Nanobody variants against a CopG-family ribbon-helix-helix protein

The target is a ribbon-helix-helix protein of the CopG family: MRVQFSVNDEELKRLESYAKEAGYPDISSYCKDEVLRLRTYAELWNKVTTKISEMEKGKTFALRDLIDTPPSNLGVKLYNHQVELGIEVNDKDRTGANTFTKL

The starting nanobody and first template, numbered sequentially like the target, is: EVQLVESGGGVVQPGGSLRLSCAASGFTISTYRMYWYRQAAGIERELIASIYRSGFTLYVDSVKGRFTISRDNSENTMYLQMNSLRAEDTGLYYCAARRAPGLWDTRPELYWGQGTLVTVSS

Predicted complex (target, then binder):
């Protein structure tokens, strides 16, 4: 099954640069991975919530302890779901990341 | 204005018990994370117990099982029940409080009480 969209010359140059910088062989492969990121994002969120549910009470963690190289929007989601997840935010660590305690 | 006032310190024998109080004004204690710290002579002030906004509690190993942090929201007062006291528990005991940090920016200022002295000796 094929999905298509049109770009102008400036957009094409940007996509070529992005694909090259990210190590992709072509624009199509790059765009496909970027567009499907929402599914990967949902899978990462499920991984985060599962790890938190299994976590020992009183343990302190940052998002990077649960997910390698986490997207920044996932950190915002984590902060906004504290009550649902049974965690509470602490002060930021040395890297400027929020940390949380499992309640 | 946020204020914290400790009371209940005194002299007790080893193995004895003591209950400290921390009366809070200027905020509702269930909306802040609250702490007990202690400071022995010549030592930096150490955190010994925390009570989270949810009521979840944490203790350092040296007091776990002997000390119990609690709060009474209707009296806006936090407590520390200290049992099986030892000589090494001697020191100034401080309550402290902090509001939740914001998403992006802030390390909220920690508010302190004046301290109450606990002496464990024969």
């Amino acid at each position: 099954m094929r999905v298509q969209f049109s770009v102008n010359d400036e957009e094409l140059k940007r996509l070529e640069s992005y694909a090259k910088e990210a190590g992709y062989p072509d624009i199509s492969s790059y765009c496909k991975d970027e567009v499907l990121r929402l599914r990967t994002y949902a899978e990462l969120w499920n991984k985060v919530t599962t790890k938190i549910s299994e976590m020992e009470k009183g343990k302190t963690f940052a998002l990077r302890d649960l997910i390698d190289t986490p997207p920044s929007n996932l950190g915002v989601k984590l902060y906004n779901h504290q009550v649902e997840l049974g965690i509470e935010v602490n002060d930021k660590d040395r890297t400027g990341a929020n940390t949380f305690t499992k309640l | 204005e946020v204020q914290l006032v400790e009371s209940g310190g005194g002299v007790v024998q080893p193995g004895g018990s003591l209950r400290l109080s921390c009366a809070a004004s200027g905020f509702t204690i269930s909306t802040y994370r609250m702490y007990w710290y202690r400071q022995a002579a010549g030592i930096e002030r150490e955190l010994i117990a925390s009570i989270y906004r949810s009521g979840f509690t944490l203790y350092v190993d040296s007091v776990k099982g002997r000390f119990t942090i609690s709060r009474d929201n209707s009296e806006n007062t936090m407590y520390l029940q200290m049992n099986s006291l030892r000589a090494e528990d001697t020191g100034l005991y401080y309550c402290a409080a902090r509001r939740a940090p914001g998403l992006w920016d802030t390390r909220p200022e920690l508010y302190w009480g004046q301290g109450t002295l606990v002496t464990v000796s024969s």

None of these binders has been made or assayed, so all structures and binding effects are predictions.

Should F56L, G102R and L103P be adopted, the target is predicted to be held far more weakly. In the template, F56 in CDR2 rests against target K57, G58 and L103, and G102 in CDR3 grazes target Y79. The binder's own L103 lies on the target's helical V76 and Y79, with backbone hydrogen bonds to Y79, K92 and N98. Proline lacks an amide hydrogen and could disrupt that arrangement, but the design has no reliable bound model, and no edit can be singled out.

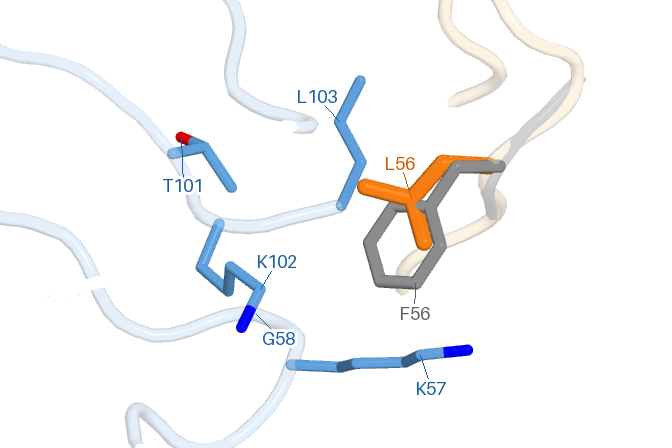
F56L laid onto the template's pose near target K57, G58 and L103, with the old side chain gray, the new one orange and target residues blue. Throughout, dashed lines are the polar contacts of just the one model drawn; a bond that most other predictions lack is treated as absent in the text.

Here L103G and W104P are examined. Predicted binding is diminished by them. Both CDR3 side chains lean on target V76 in the template, and binder L103 also covers Y79. The design cannot be placed with confidence, but glycine and proline plausibly leave too little hydrophobic surface against this helix.

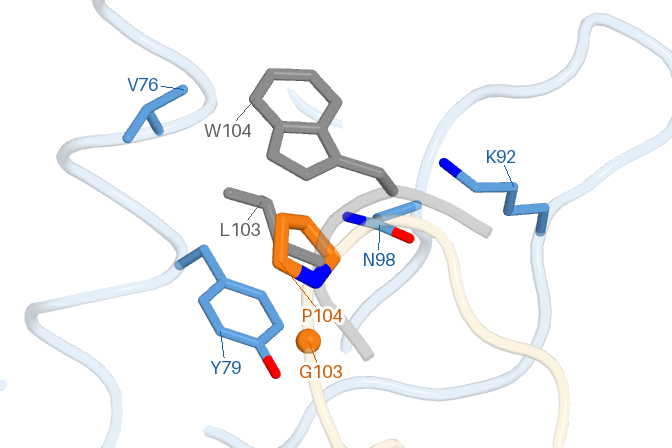
L103G and W104P beside target V76, Y79, K92 and N98.

With G102P and L103P in place, predicted binding is weaker than for the template. The edits fall where CDR3 meets target Y79, and the new contacts are uncertain. Following binder P101, they create a run of prolines that may be too rigid to present the loop's backbone for hydrogen bonding.

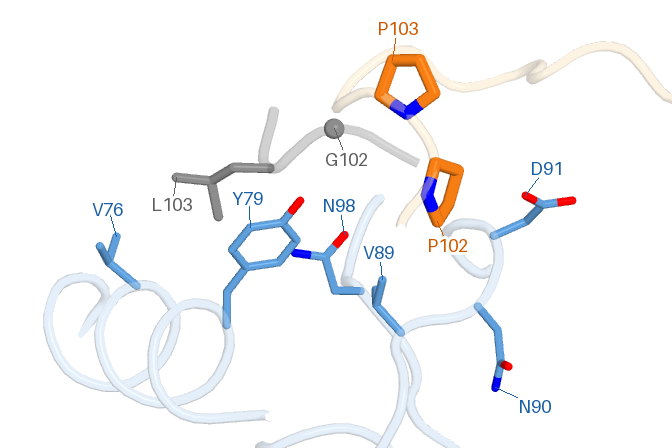
G102P and L103P laid onto the template's pose near target V76, Y79 and N98.

Should S54F and L103S be adopted, a much weaker hold on the target is expected. S54 in CDR2 only skims target E88 and L103 in the template, and no dependable pose emerges for the design. Phenylalanine might crowd that edge, while a small, polar serine at binder position 103 probably cannot replace leucine against target V76 and Y79.

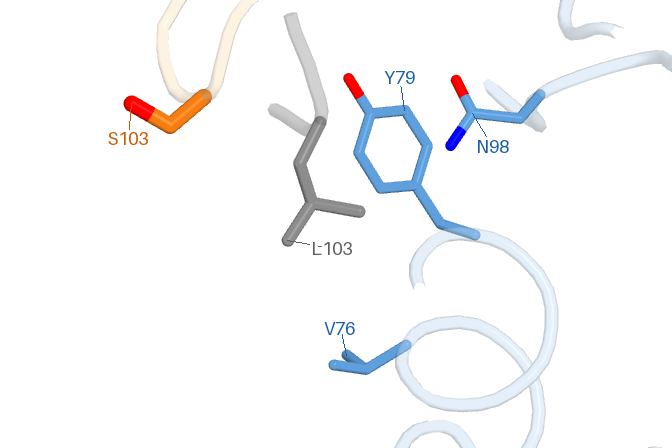
L103S laid onto the template's pose beside target V76, Y79 and N98.

Here Y52F, F56T and R98D are examined. Computed binding falls sharply, and the design's placement is unresolved. Template Y52 in CDR2 sits against target E88, T101 and L103 and hydrogen-bonds to T101, while R98 in CDR3 forms a salt bridge with target D91. The edits remove the tyrosine hydroxyl and the F56 ring and put a negative charge where D91 could repel it. Any of these may contribute.

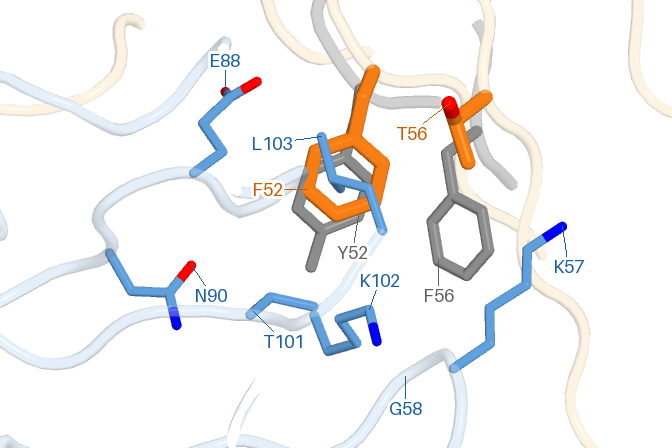
Y52F and F56T among target K57, G58, E88, T101 and L103.

With D105E and P108T in place, modelled binding is stronger than for the template. CDR3 position 105 just brushes target K92 with either acid. P108 makes only slight contact with target D91, whereas T108 hydrogen-bonds to it through both backbone and side chain. Binder T106 also gains a backbone-to-backbone bond with K92, though binder R33 stops packing against target E88. The added bonds to this target loop may explain the gain, but the edits are not separated. Both pass into the new template.

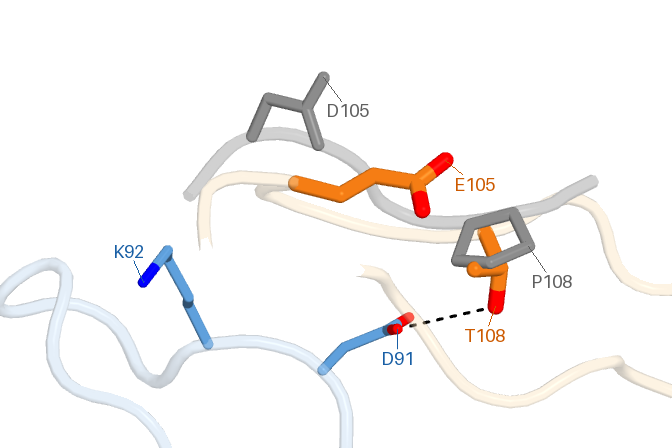
D105E and P108T next to target D91 and K92.

Should P101V, R107D and T108A be adopted, the target is expected to be bound far less tightly. In the template's CDR3, P101 nestles against target V89 and N90 and bonds to Y79 through its backbone, R107 lightly touches D91, and T108 hydrogen-bonds to D91. No trustworthy complex results. Possible causes are a looser loop without proline, the missing threonine hydroxyl, and repulsion between the new aspartate and D91.

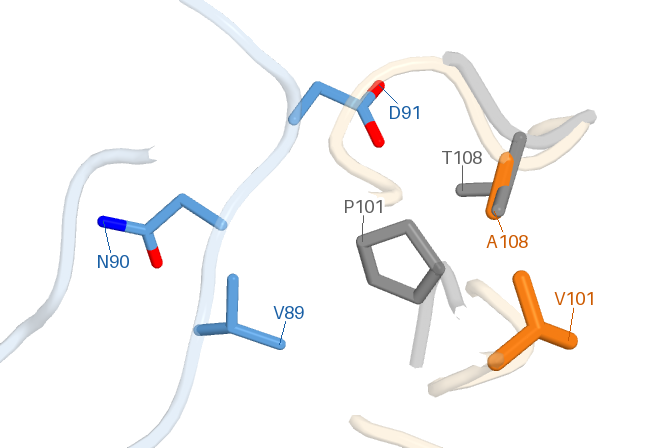
P101V and T108A laid onto the template's pose by target V89, N90 and D91.

Here S54Y, T106F and T108Y are examined. They greatly diminish predicted binding. Each swaps a small side chain for an aromatic ring, at the edge of CDR2 or where the CDR3 threonines bond to target K92 and D91. The bulk may obstruct that close approach, though without a credible pose this is conjecture.

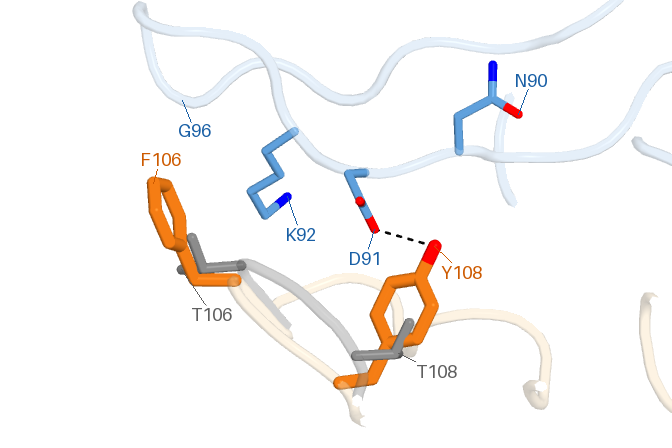
T106F and T108Y near target N90, D91, K92 and G96.

With L58K, R98K and T106E in place, predicted binding is far stronger than for the template. L58 in CDR2 simply rests on target G58, whereas K58 hydrogen-bonds to its backbone, a natural partner for a lysine amine. K98 keeps the salt bridge to target D91 and E106 keeps the backbone bond to K92, while binder T108 loses its side-chain bond to D91. Glutamate may also suit the positive charge of K92, although no salt bridge appears. These modest changes do not fully explain so large a gain. This design becomes the template.

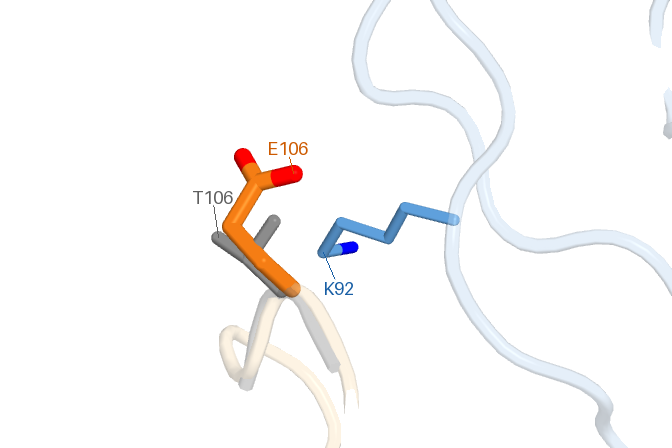
T106E alongside target K92.

Should R33K and A100I be adopted, the modelled hold on the target weakens. R33 in CDR1 forms a salt bridge with target E88 and hydrogen-bonds to N90 and the V89 backbone, while K33 scarcely reaches E88 and N90. In CDR3, I100 packs against E88 where alanine only grazed V89. That packing apparently fails to make up for the loss of arginine's broad guanidinium group, which can engage several partners at once.

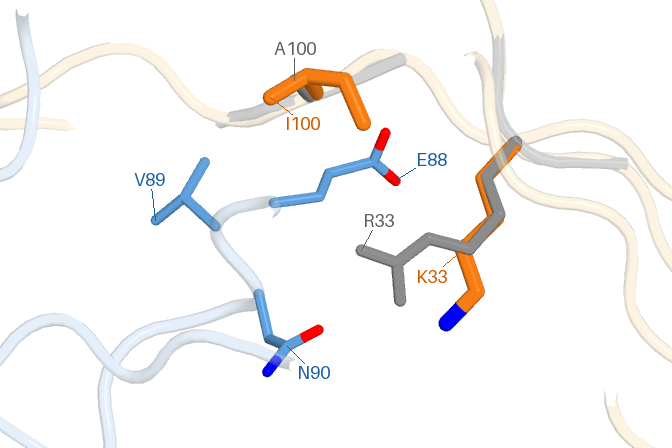
R33K and A100I facing target E88, V89 and N90.

Here K58S and P101H are examined. Predicted binding is much reduced. S58 loses the bond to target G58 and finds no lasting replacement. H101 keeps the backbone bond to target Y79, lies against V89 and K92, and adds hydrogen bonds to N98 and the N90 backbone, but binder L103 comes off target V76. The new polar contacts seem to be worth less than what is lost at G58 and V76.

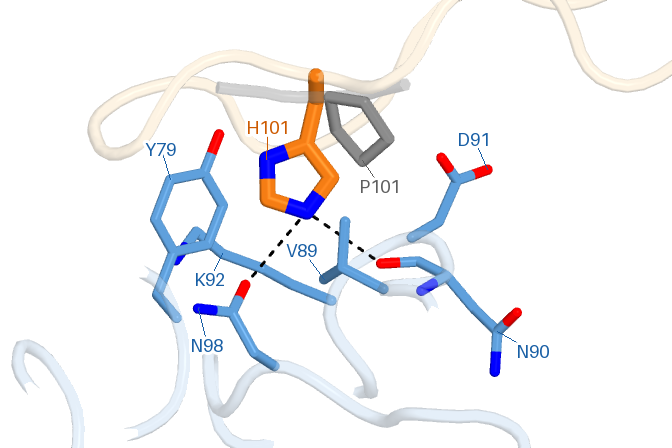
P101H amid target Y79, V89, N90, K92 and N98.

With R33S and K58H in place, computed binding is far weaker than for the template. The bound arrangement is uncertain. Serine is probably too short to reproduce arginine's bonds to target E88, V89 and N90, and histidine may not reach the target's G58 backbone as lysine does.

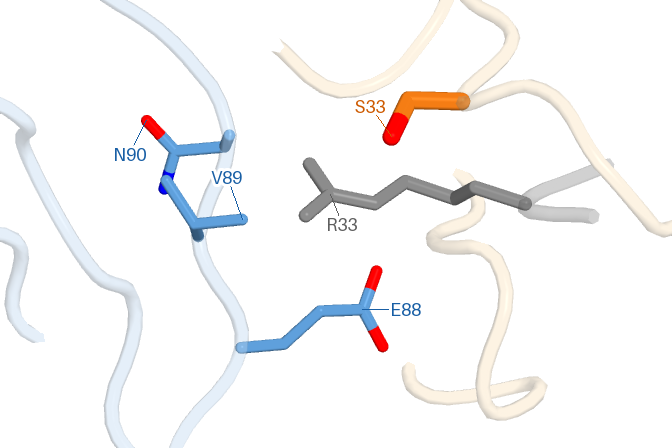
R33S opposite target E88, V89 and N90.

Should G102K and L103Y be adopted, the target is predicted to be held about equally tightly. K102, like glycine, hardly touches target Y79. Y103 retains leucine's packing against V76 and Y79 and its backbone bonds to Y79 and K92, and extends to target G75 and N98. The site seems to accept a larger ring, but the pair brings no clear benefit and the template is unchanged.

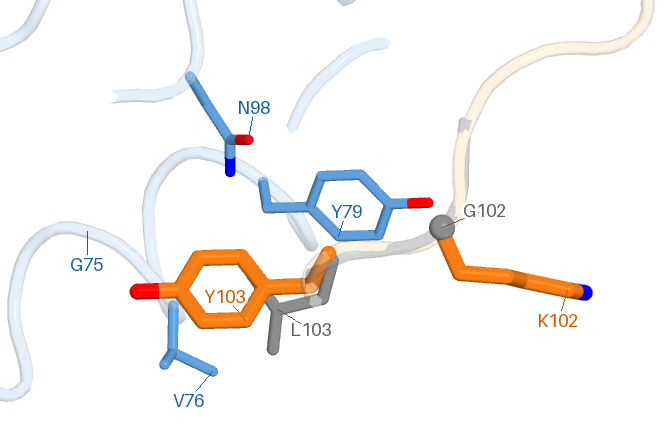
G102K and L103Y beside target G75, V76, Y79 and N98.

Here R53Y, K58Q and L103Y are examined. Modelled binding is diminished by them. R53 in CDR2 engages target E88 through packing, a salt bridge and a backbone hydrogen bond, of which Y53 keeps only the packing. Q58 merely brushes target G58, while Y103 again covers G75, V76 and Y79. Since L103Y is tolerated in the preceding design, the polar bonds lost from CDR2 are the likelier cause.

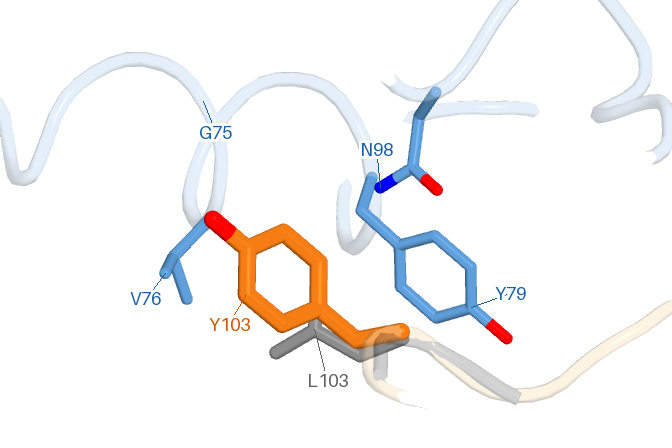
L103Y with target G75, V76, Y79 and N98.

With Y52R and R107F in place, binding is expected to be much weaker than for the template. R52 gains a salt bridge to target E88 and hydrogen bonds to N90 and T101, but gives up tyrosine's contact with target L103. Meanwhile binder R33 loses its bond to N90 and binder R53 its backbone bond to E88, which suggests that the arginines compete for partners. F107 still lies against target D91 but cannot keep the salt bridge.

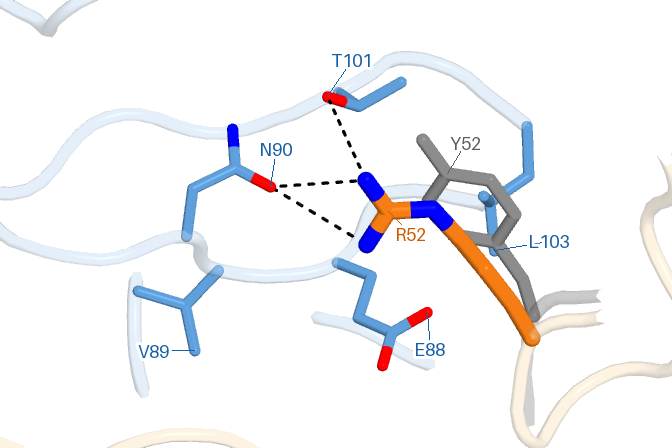
Y52R among target E88, N90, T101 and L103.

Should F56V and R107K be adopted, a weaker hold on the target is predicted. V56 reaches target L103 but not K57 or G58, which the phenylalanine ring also spans. K107 stays against target D91 without arginine's salt bridge, so conserving a charge need not conserve its interaction. Either loss could account for the decline.

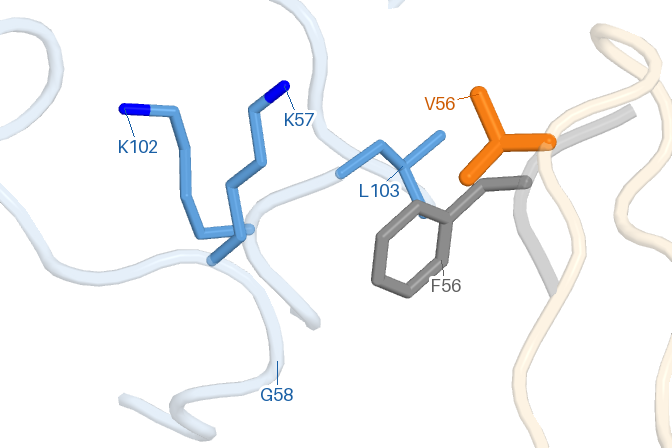
F56V near target K57, G58, K102 and L103.

Here K98Y and R107K are examined. They lower the computed affinity. Y98 packs against target D91 and hydrogen-bonds to its side chain and backbone, but neither Y98 nor K107 forms a salt bridge with it. Binder R53 also loses its backbone bond to target E88. D91 appears to favor charge pairing, although R107K is shared with the preceding design and the tyrosine's own effect is unknown.

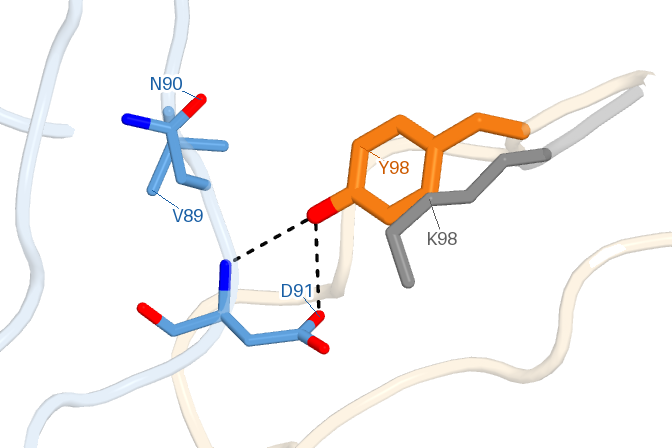
K98Y next to target V89, N90 and D91.

With Y52L, F56G and E105D in place, predicted binding is far weaker than for the template, and no convincing pose is found. E105D restores the starting residue at a position that only skirts target K92. The more plausible cause is removal of the CDR2 rings, which together cover target K57, G58, E88, T101 and L103.

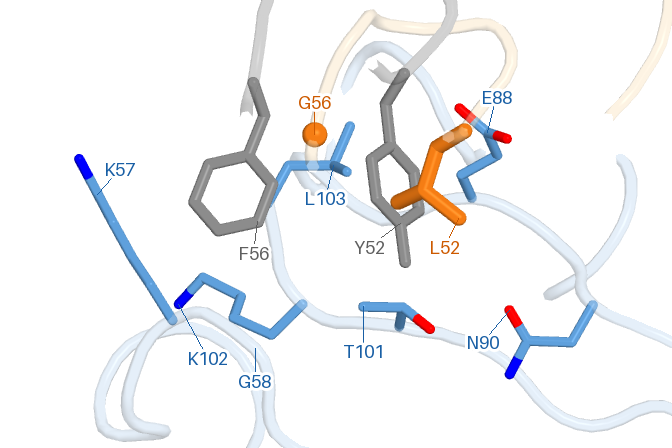
Y52L and F56G by target K57, G58, E88, T101 and L103.

The best design overall carries L58K, R98K, D105E, T106E and P108T. It is predicted to bind far better than the start, and its interface is modelled with moderate confidence. Its sequence is: EVQLVESGGGVVQPGGSLRLSCAASGFTISTYRMYWYRQAAGIERELIASIYRSGFTKYVDSVKGRFTISRDNSENTMYLQMNSLRAEDTGLYYCAAKRAPGLWEERTELYWGQGTLVTVSS

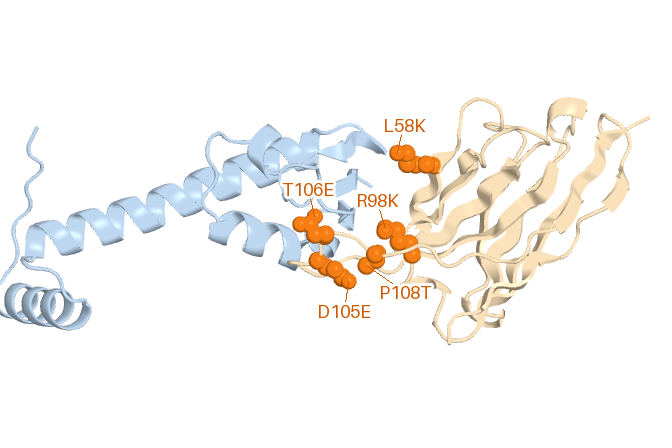
The whole final complex, with the target pale blue, the binder pale orange and side chains that differ from the start as orange spheres.

The predictions favor a binder that meets the target's acidic E88 and D91 with well-placed positive charges: arginines at 33 and 53 for E88, and lysine at 98 with arginine at 107 for D91. In CDR2 they favor the rings of Y52 and F56 around target L103, and a lysine at 58 that reaches the target's G58 backbone. In CDR3 they favor proline at 101, a large side chain such as leucine or tyrosine at 103 against target V76 and Y79, and E106 and T108, whose backbones bond to target K92 and D91.

The predictions disfavor proline or small residues at binder position 103, acids at 98 or 107, aromatic bulk at 106 and 108, and smaller side chains at 33 or 56. They also disfavor new polar contacts that come at the expense of existing ones, as in the designs with R52 or H101. Every design combines edits, so each preference for a single position remains an inference.